User: What surface does the binder cover on this target, a DNA-binding protein from Bacillota?
The target sequence, possibly a single domain, is: MTEAQNYQEIPHFTGRNVSIAEIADAMHKDRQFVRVGIQKGYLKFGVAFKPENSTEYSYYCPDKRVWEEIGYFCPEAG
The starting 68-residue minibinder is: MSKEERIEAIIKRIAALPVAIMRLRLRRRLGPRGMSGEEARRFMQDTNDRLAEAERRLREAEAALAAQ

Folding the sequences together gives this model.
Amino acid sequence: MTEAQNYQEIPHFTGRNVSIAEIADAMHKDRQFVRVGIQKGYLKFGVAFKPENSTEYSYYCPDKRVWEEIGYFCPEAG
Amino acid sequence: MSKEERIEAIIKRIAALPVAIMRLRLRRRLGPRGMSGEEARRFMQDTNDRLAEAERRLREAEAALAAQ
Repeated sequence: MTEAQNYQEIPHFTGRNVSIAEIADAMHKDRQFVRVGIQKGYLKFGVAFKPENSTEYSYYCPDKRVWEEIGYFCPEAG
Repeated sequence: MSKEERIEAIIKRIAALPVAIMRLRLRRRLGPRGMSGEEARRFMQDTNDRLAEAERRLREAEAALAAQ
């Protein structure tokens, strides 16, 4: 054990897809900001794609990438 | 540069700067792993300096957009 400050521990990632709502709340931004940011590549923690037969985007934002980019982590059982 | 091009450039900054700020805040929370004494102090000072600059730039970009 070190005598240093109490720094944050690295979370245990499970690959959970973090929702747009969670990310928006963590960033203090509205959901549209997050959606457009992912679509345009400004937000690097996720990808946007249109599933077959869909006119709407779907998003894949793995918990590790979200934490690495904006510091947000929440276990599902939370 | 046209007004439309100016607005787009400002919007790109407003989209990117929040992430840069949050990554710097994470860097600060994780701390100076494997560093000691003066090295750790410089790491934390550099992190805080970069964070202050990024926050300043975000305020400037928001003000610039409001002025359009």

Expert: The modelled site combines target helices, around A26, F33 and W67, with loops around Y7 and Y42. The starting binder has no reliable placement on the target. All structures and binding effects here are computed, with no experimental measurement behind them.

User: Step one swaps L26D and L30F in the binder's first helix, and P32V in the loop after it. What happens?

Expert: The predicted effect is negative. Neither version docks convincingly, so contacts cannot say why, and the start remains the current lead.

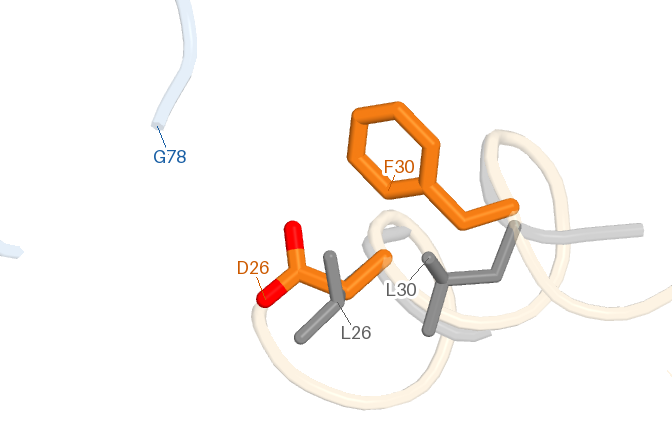
L26D and L30F near target G78, with old side chains gray, new ones orange and target residues blue. Only one of the repeated predictions is pictured each time, with dashes for its possible hydrogen bonds; a bond that most other predictions lack is treated as absent in the text.

User: What about L26K alone?

Expert: It ranks lower. A charge replaces a greasy helix side chain, but the binder still has no settled position from which to interpret that.

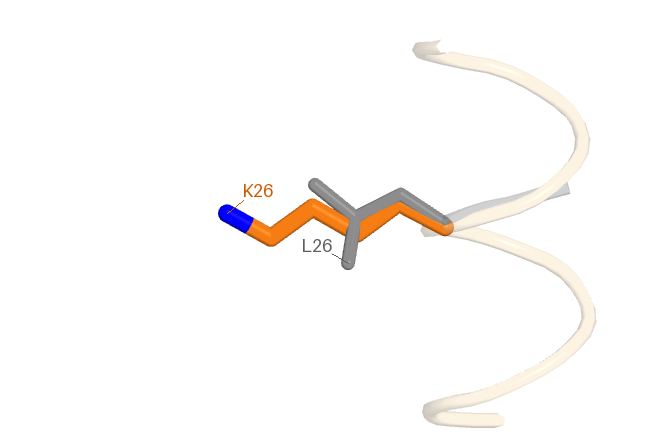
L26K, with no target residue near enough to draw.

User: And V19Q, M22L and R29K, all in the first helix?

Expert: This is expected to be a weaker binder. Its placement stays uncertain, and the three effects cannot be separated.

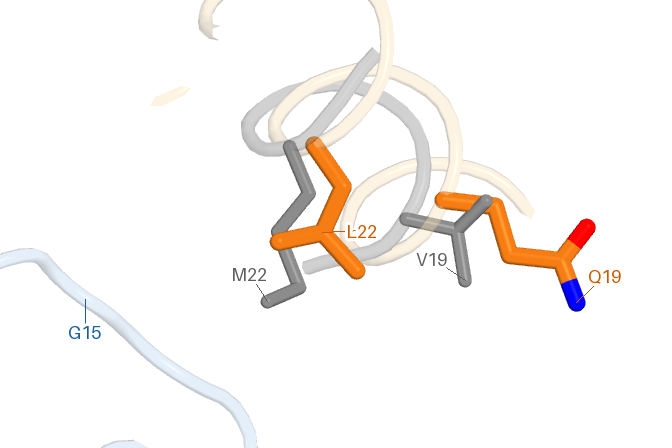
V19Q and M22L, shown with target G15.

User: What does R41A do in the second helix?

Expert: The ranking is essentially unchanged. Removing the long, charged side chain leaves the docking unresolved, and the swap is not kept.

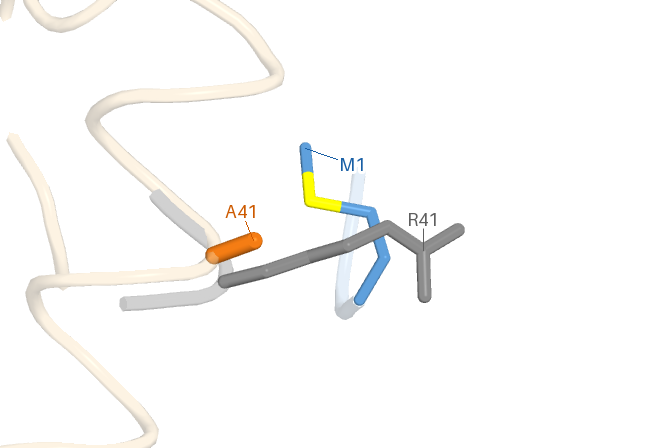
R41A, shown with target M1.

User: Next come R28A in the first helix, and G31D and R33K in the loop.

Expert: Together they are predicted to impair binding. They make the region less positive, but without a dependable pose I cannot tie the result to charge.

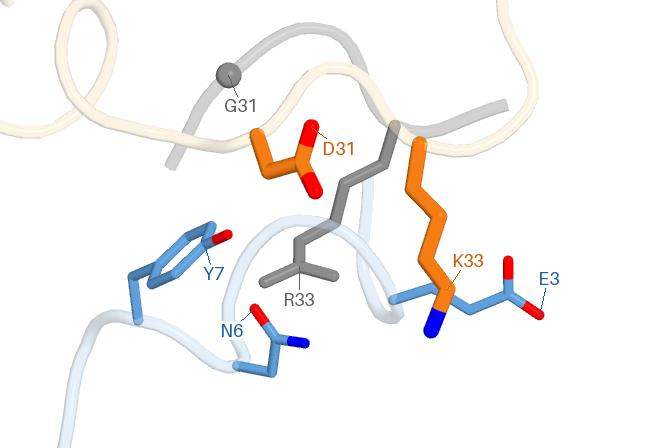
R33K and G31D, shown with target E3, N6 and Y7.

User: How about K12N and L30M in the first helix, with P32G?

Expert: That combination ranks lower. Glycine generally loosens a loop that proline restrains, though no trustworthy interface emerges to support that explanation.

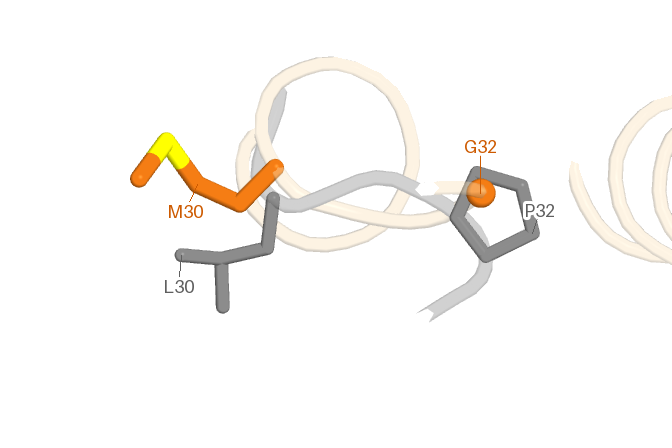
L30M and P32G, with no target residue in range.

User: Suppose the loop takes R33Y.

Expert: The predicted effect is negative. An aromatic ring replaces the positive charge, and the binder still finds no definite site.

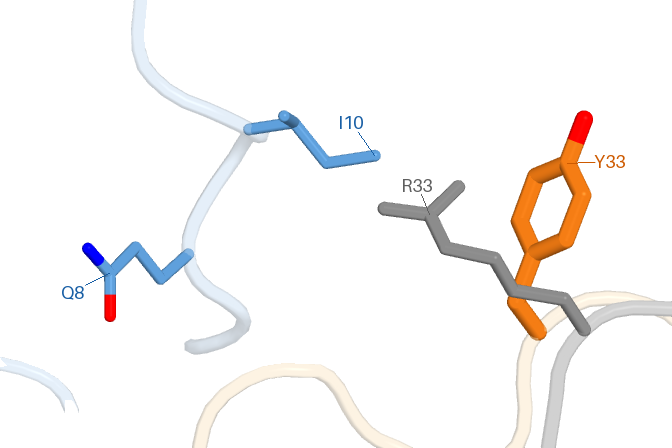
R33Y, shown with target Q8 and I10.

User: And P32V by itself?

Expert: Weaker binding is expected. The loop may prefer proline's constrained backbone, but no reliable contacts back that up. The start is still the current lead.

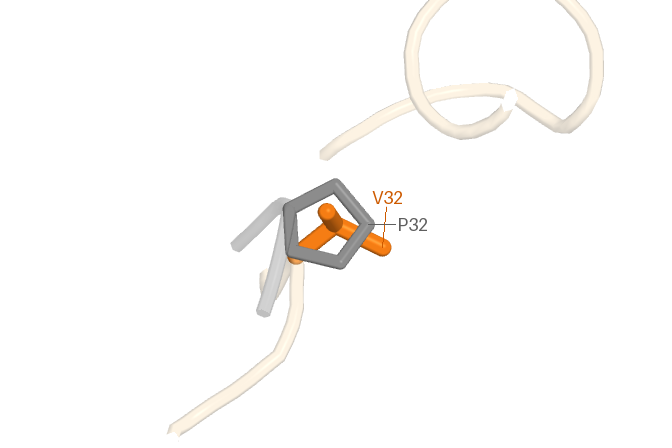
P32V, with no target residue close enough to show.

User: What does M44F do in the second helix?

Expert: It is predicted to improve binding, and becomes the current lead. The binder now docks convincingly, with its F44 against target Y7. A rigid aromatic ring plausibly offers that tyrosine a better-defined packing surface than flexible methionine does.

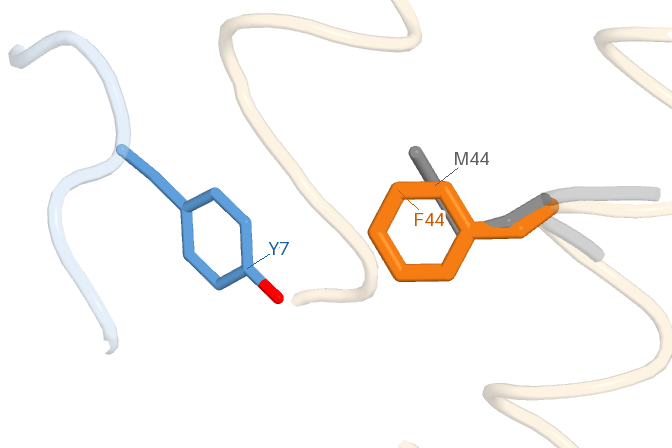
M44F, shown with target Y7.

User: The next step adds A15Y and L26K in the first helix, and A64E in the second.

Expert: This ranks far higher, and all three carry forward into the current lead. Binder A15 touches only target Y42. Tyrosine there reaches across target F33, G37, Y42 and L43, and hydrogen-bonds to the F33 backbone, so it appears to fill a largely nonpolar patch while satisfying its hydroxyl.

Binder L26 rests against target W67, E68 and G71. Lysine keeps the packing on W67 and G71 and adds hydrogen bonds to the backbone of W67 and E68, a good fit for a greasy stem with a charged tip. Binder position 64 makes no lasting contact either way. Meanwhile, binder M22 gains target A26, and binder V19 loses target E69.

No swap can take sole credit. L26K alone ranks lower in the starting design, so any benefit from it probably depends on its surroundings.

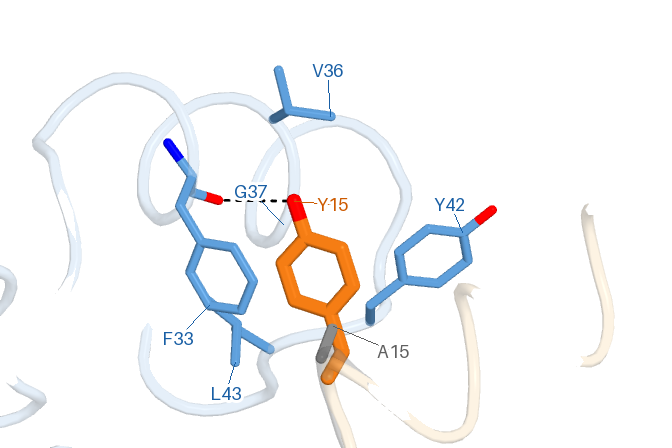
A15Y, shown with target F33, V36, G37, Y42 and L43.

User: What about V19N and M22F in the first helix, with E62Y in the second?

Expert: The predicted effect is strongly negative, and the binder no longer docks reliably. In the current lead, binder V19 lies against target I70, binder M22 nestles among target A26, M27 and I70, and binder E62 only grazes target K29. A polar asparagine or bulky ring may fit that hydrophobic patch poorly, though neither is tested alone.

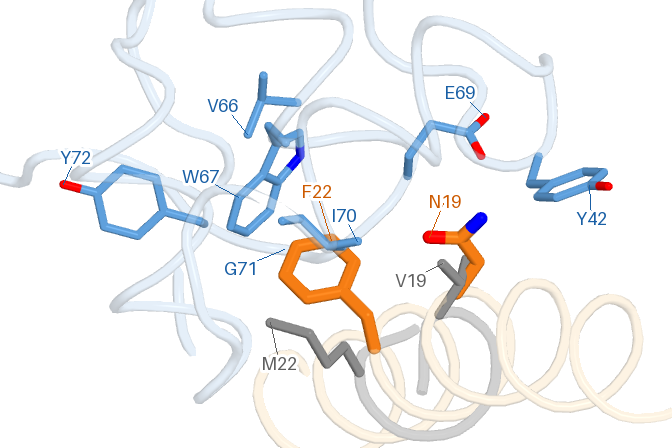
M22F and V19N overlaid on the earlier pose, with target residues including W67, E69 and I70.

User: How does P32N fare in the loop?

Expert: It ranks much lower. Binder P32 sits against target Y7, which asparagine hardly reaches. Binder F44 also loses Y7, and binder R29 and R33 lose their hydrogen bonds to the backbone of target Q8. A new contact between binder P18 and target K29 does not compensate. Proline probably both shapes the loop and supplies a packing surface, consistent with valine also ranking lower.

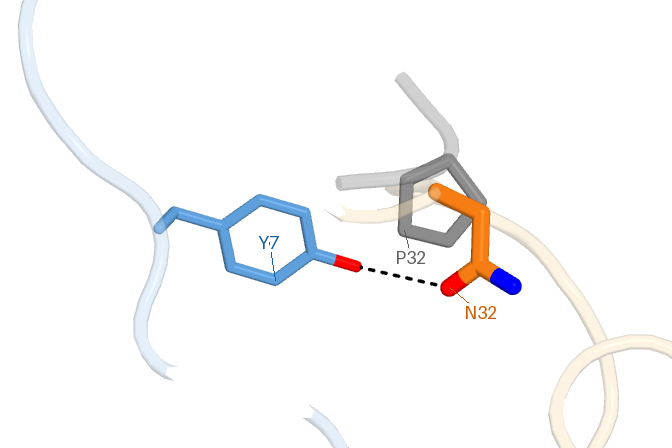
P32N, shown with target Y7.

User: And R23Q, R29W and L30N, along the first helix?

Expert: A far weaker binder is expected. Binder R23 forms a salt bridge with target E69; glutamine keeps the packing and bonds to E69's backbone, but cannot pair charges. Binder R29 hydrogen-bonds to target Q8 and the G71 backbone, whereas tryptophan holds no stable contact. Binder L30 packs against target W67, while asparagine merely brushes target Y7. Contacts appear elsewhere, including a salt bridge from binder E62 to target K29, but the combined losses seem to outweigh them.

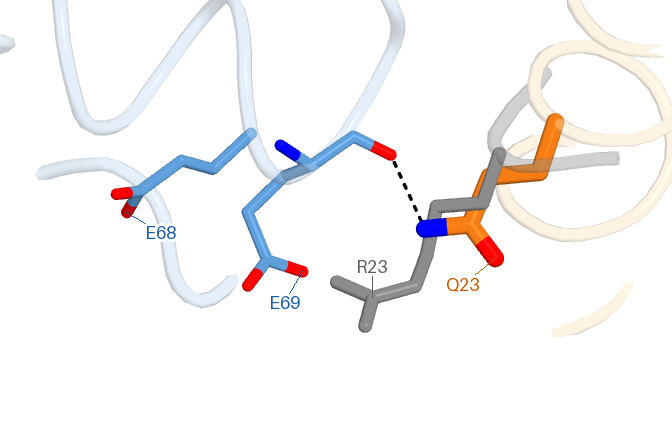
R23Q, shown with target E68 and E69.

User: What if the loop takes R33L?

Expert: That is predicted to impair binding sharply. Binder R33 hydrogen-bonds to the backbone of target Q8, while leucine leans on target Y7 instead. Binder P32 loses Y7, and binder R29 and K26 lose bonds to the backbone of target Q8 and E68 respectively. Despite gains elsewhere, arginine's reach and hydrogen-bond donors seem to matter for holding this loop in place.

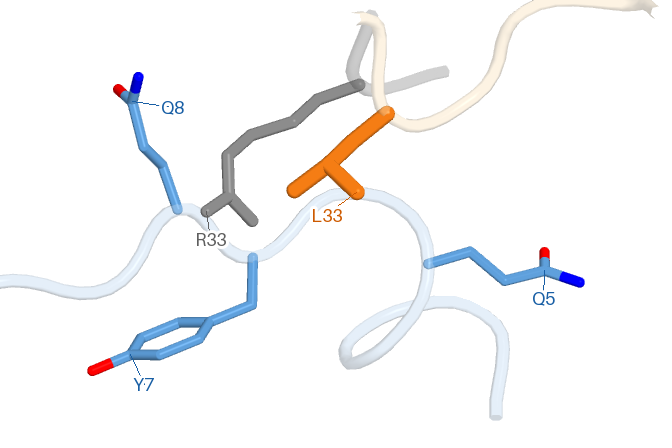
R33L, shown with target Q5, Y7 and Q8.

User: What does L30V do at the end of the first helix?

Expert: It ranks about level, so the current lead keeps leucine. Both side chains pack against target W67, suggesting that a smaller hydrophobic group is enough.

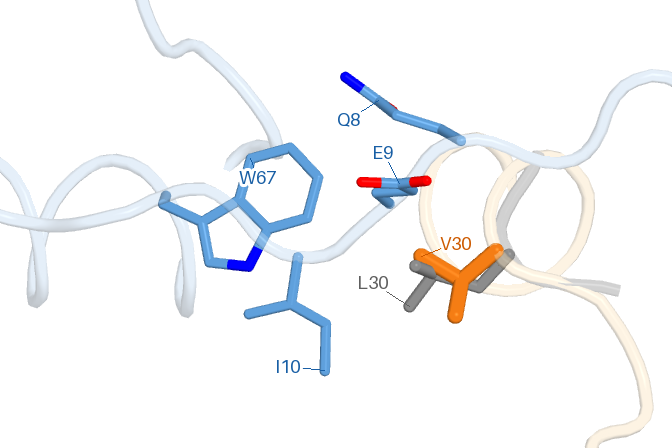
L30V, shown with target Q8, E9, I10 and W67.

User: Now Y15R in the first helix, G34E in the loop and F44L in the second helix?

Expert: The predicted effect is heavily negative, and the placement becomes uncertain. The binder gives up the Y15 ring on the patch around target F33 and the F44 ring on target Y7, while its G34 has no persistent contact to lose. Removing the rings is a plausible cause, but the glutamate could also disturb the loop.

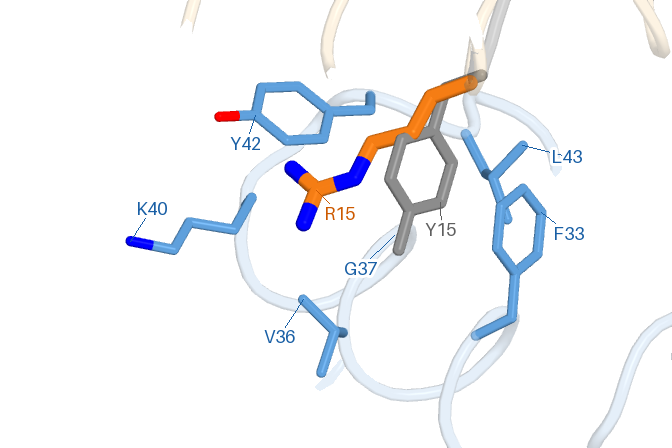
Y15R overlaid on the earlier pose, with target F33, V36, G37, K40, Y42 and L43.

User: And L30K?

Expert: It ranks far lower. Leucine's packing on target W67 gives way to a glancing contact with target E9. Binder R29 loses its hydrogen bonds to target Q8, and binder K26 its bond to the target E68 backbone, although binder E62 gains a salt bridge to target K29. Since valine is tolerated, the likely problem is a charge where W67 needs a nonpolar partner.

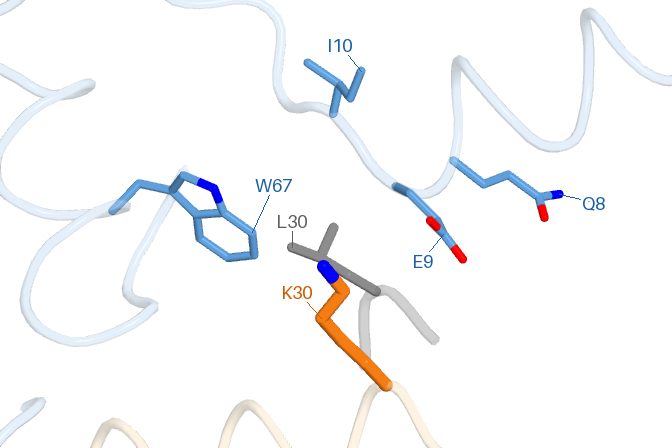
L30K, shown with target Q8, E9, I10 and W67.

User: Which design comes out best overall?

Expert: The one carrying M44F, A15Y, L26K and A64E, which ranks far above the start and has a confidently predicted interface.
Its sequence is: MSKEERIEAIIKRIYALPVAIMRLRKRRRLGPRGMSGEEARRFFQDTNDRLAEAERRLREAEAELAAQ

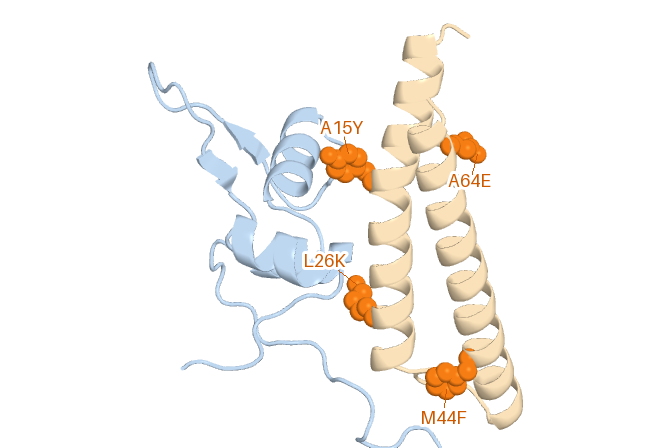
The final complex, with the target pale blue, the binder pale orange and side chains changed from the start as orange spheres.

User: So what does this target want from a binder?

Expert: The predictions favor a helix laid over the target's hydrophobic patches, with hydrogen bonds alongside. On the binder, that means tyrosine at 15 for the patch around target F33 and Y42, nonpolar V19 and M22 against target I70, and leucine or valine at 30 against target W67. Binder F44 and P32 both meet target Y7.

Among polar contacts, binder K26 bonds to the backbone of target W67 and E68, R23 pairs with target E69, and R29 and R33 hold target Q8. Binder E8 and K12 also meet target Y42. Single swaps support positions 30, 32, 33 and 44 most directly; the rest rely on grouped swaps or modelled contacts.

The predictions favor avoiding lysine at binder position 30, replacement of P32 or R33, and combinations that remove the aromatic rings or put polar and bulky side chains at 19 and 22.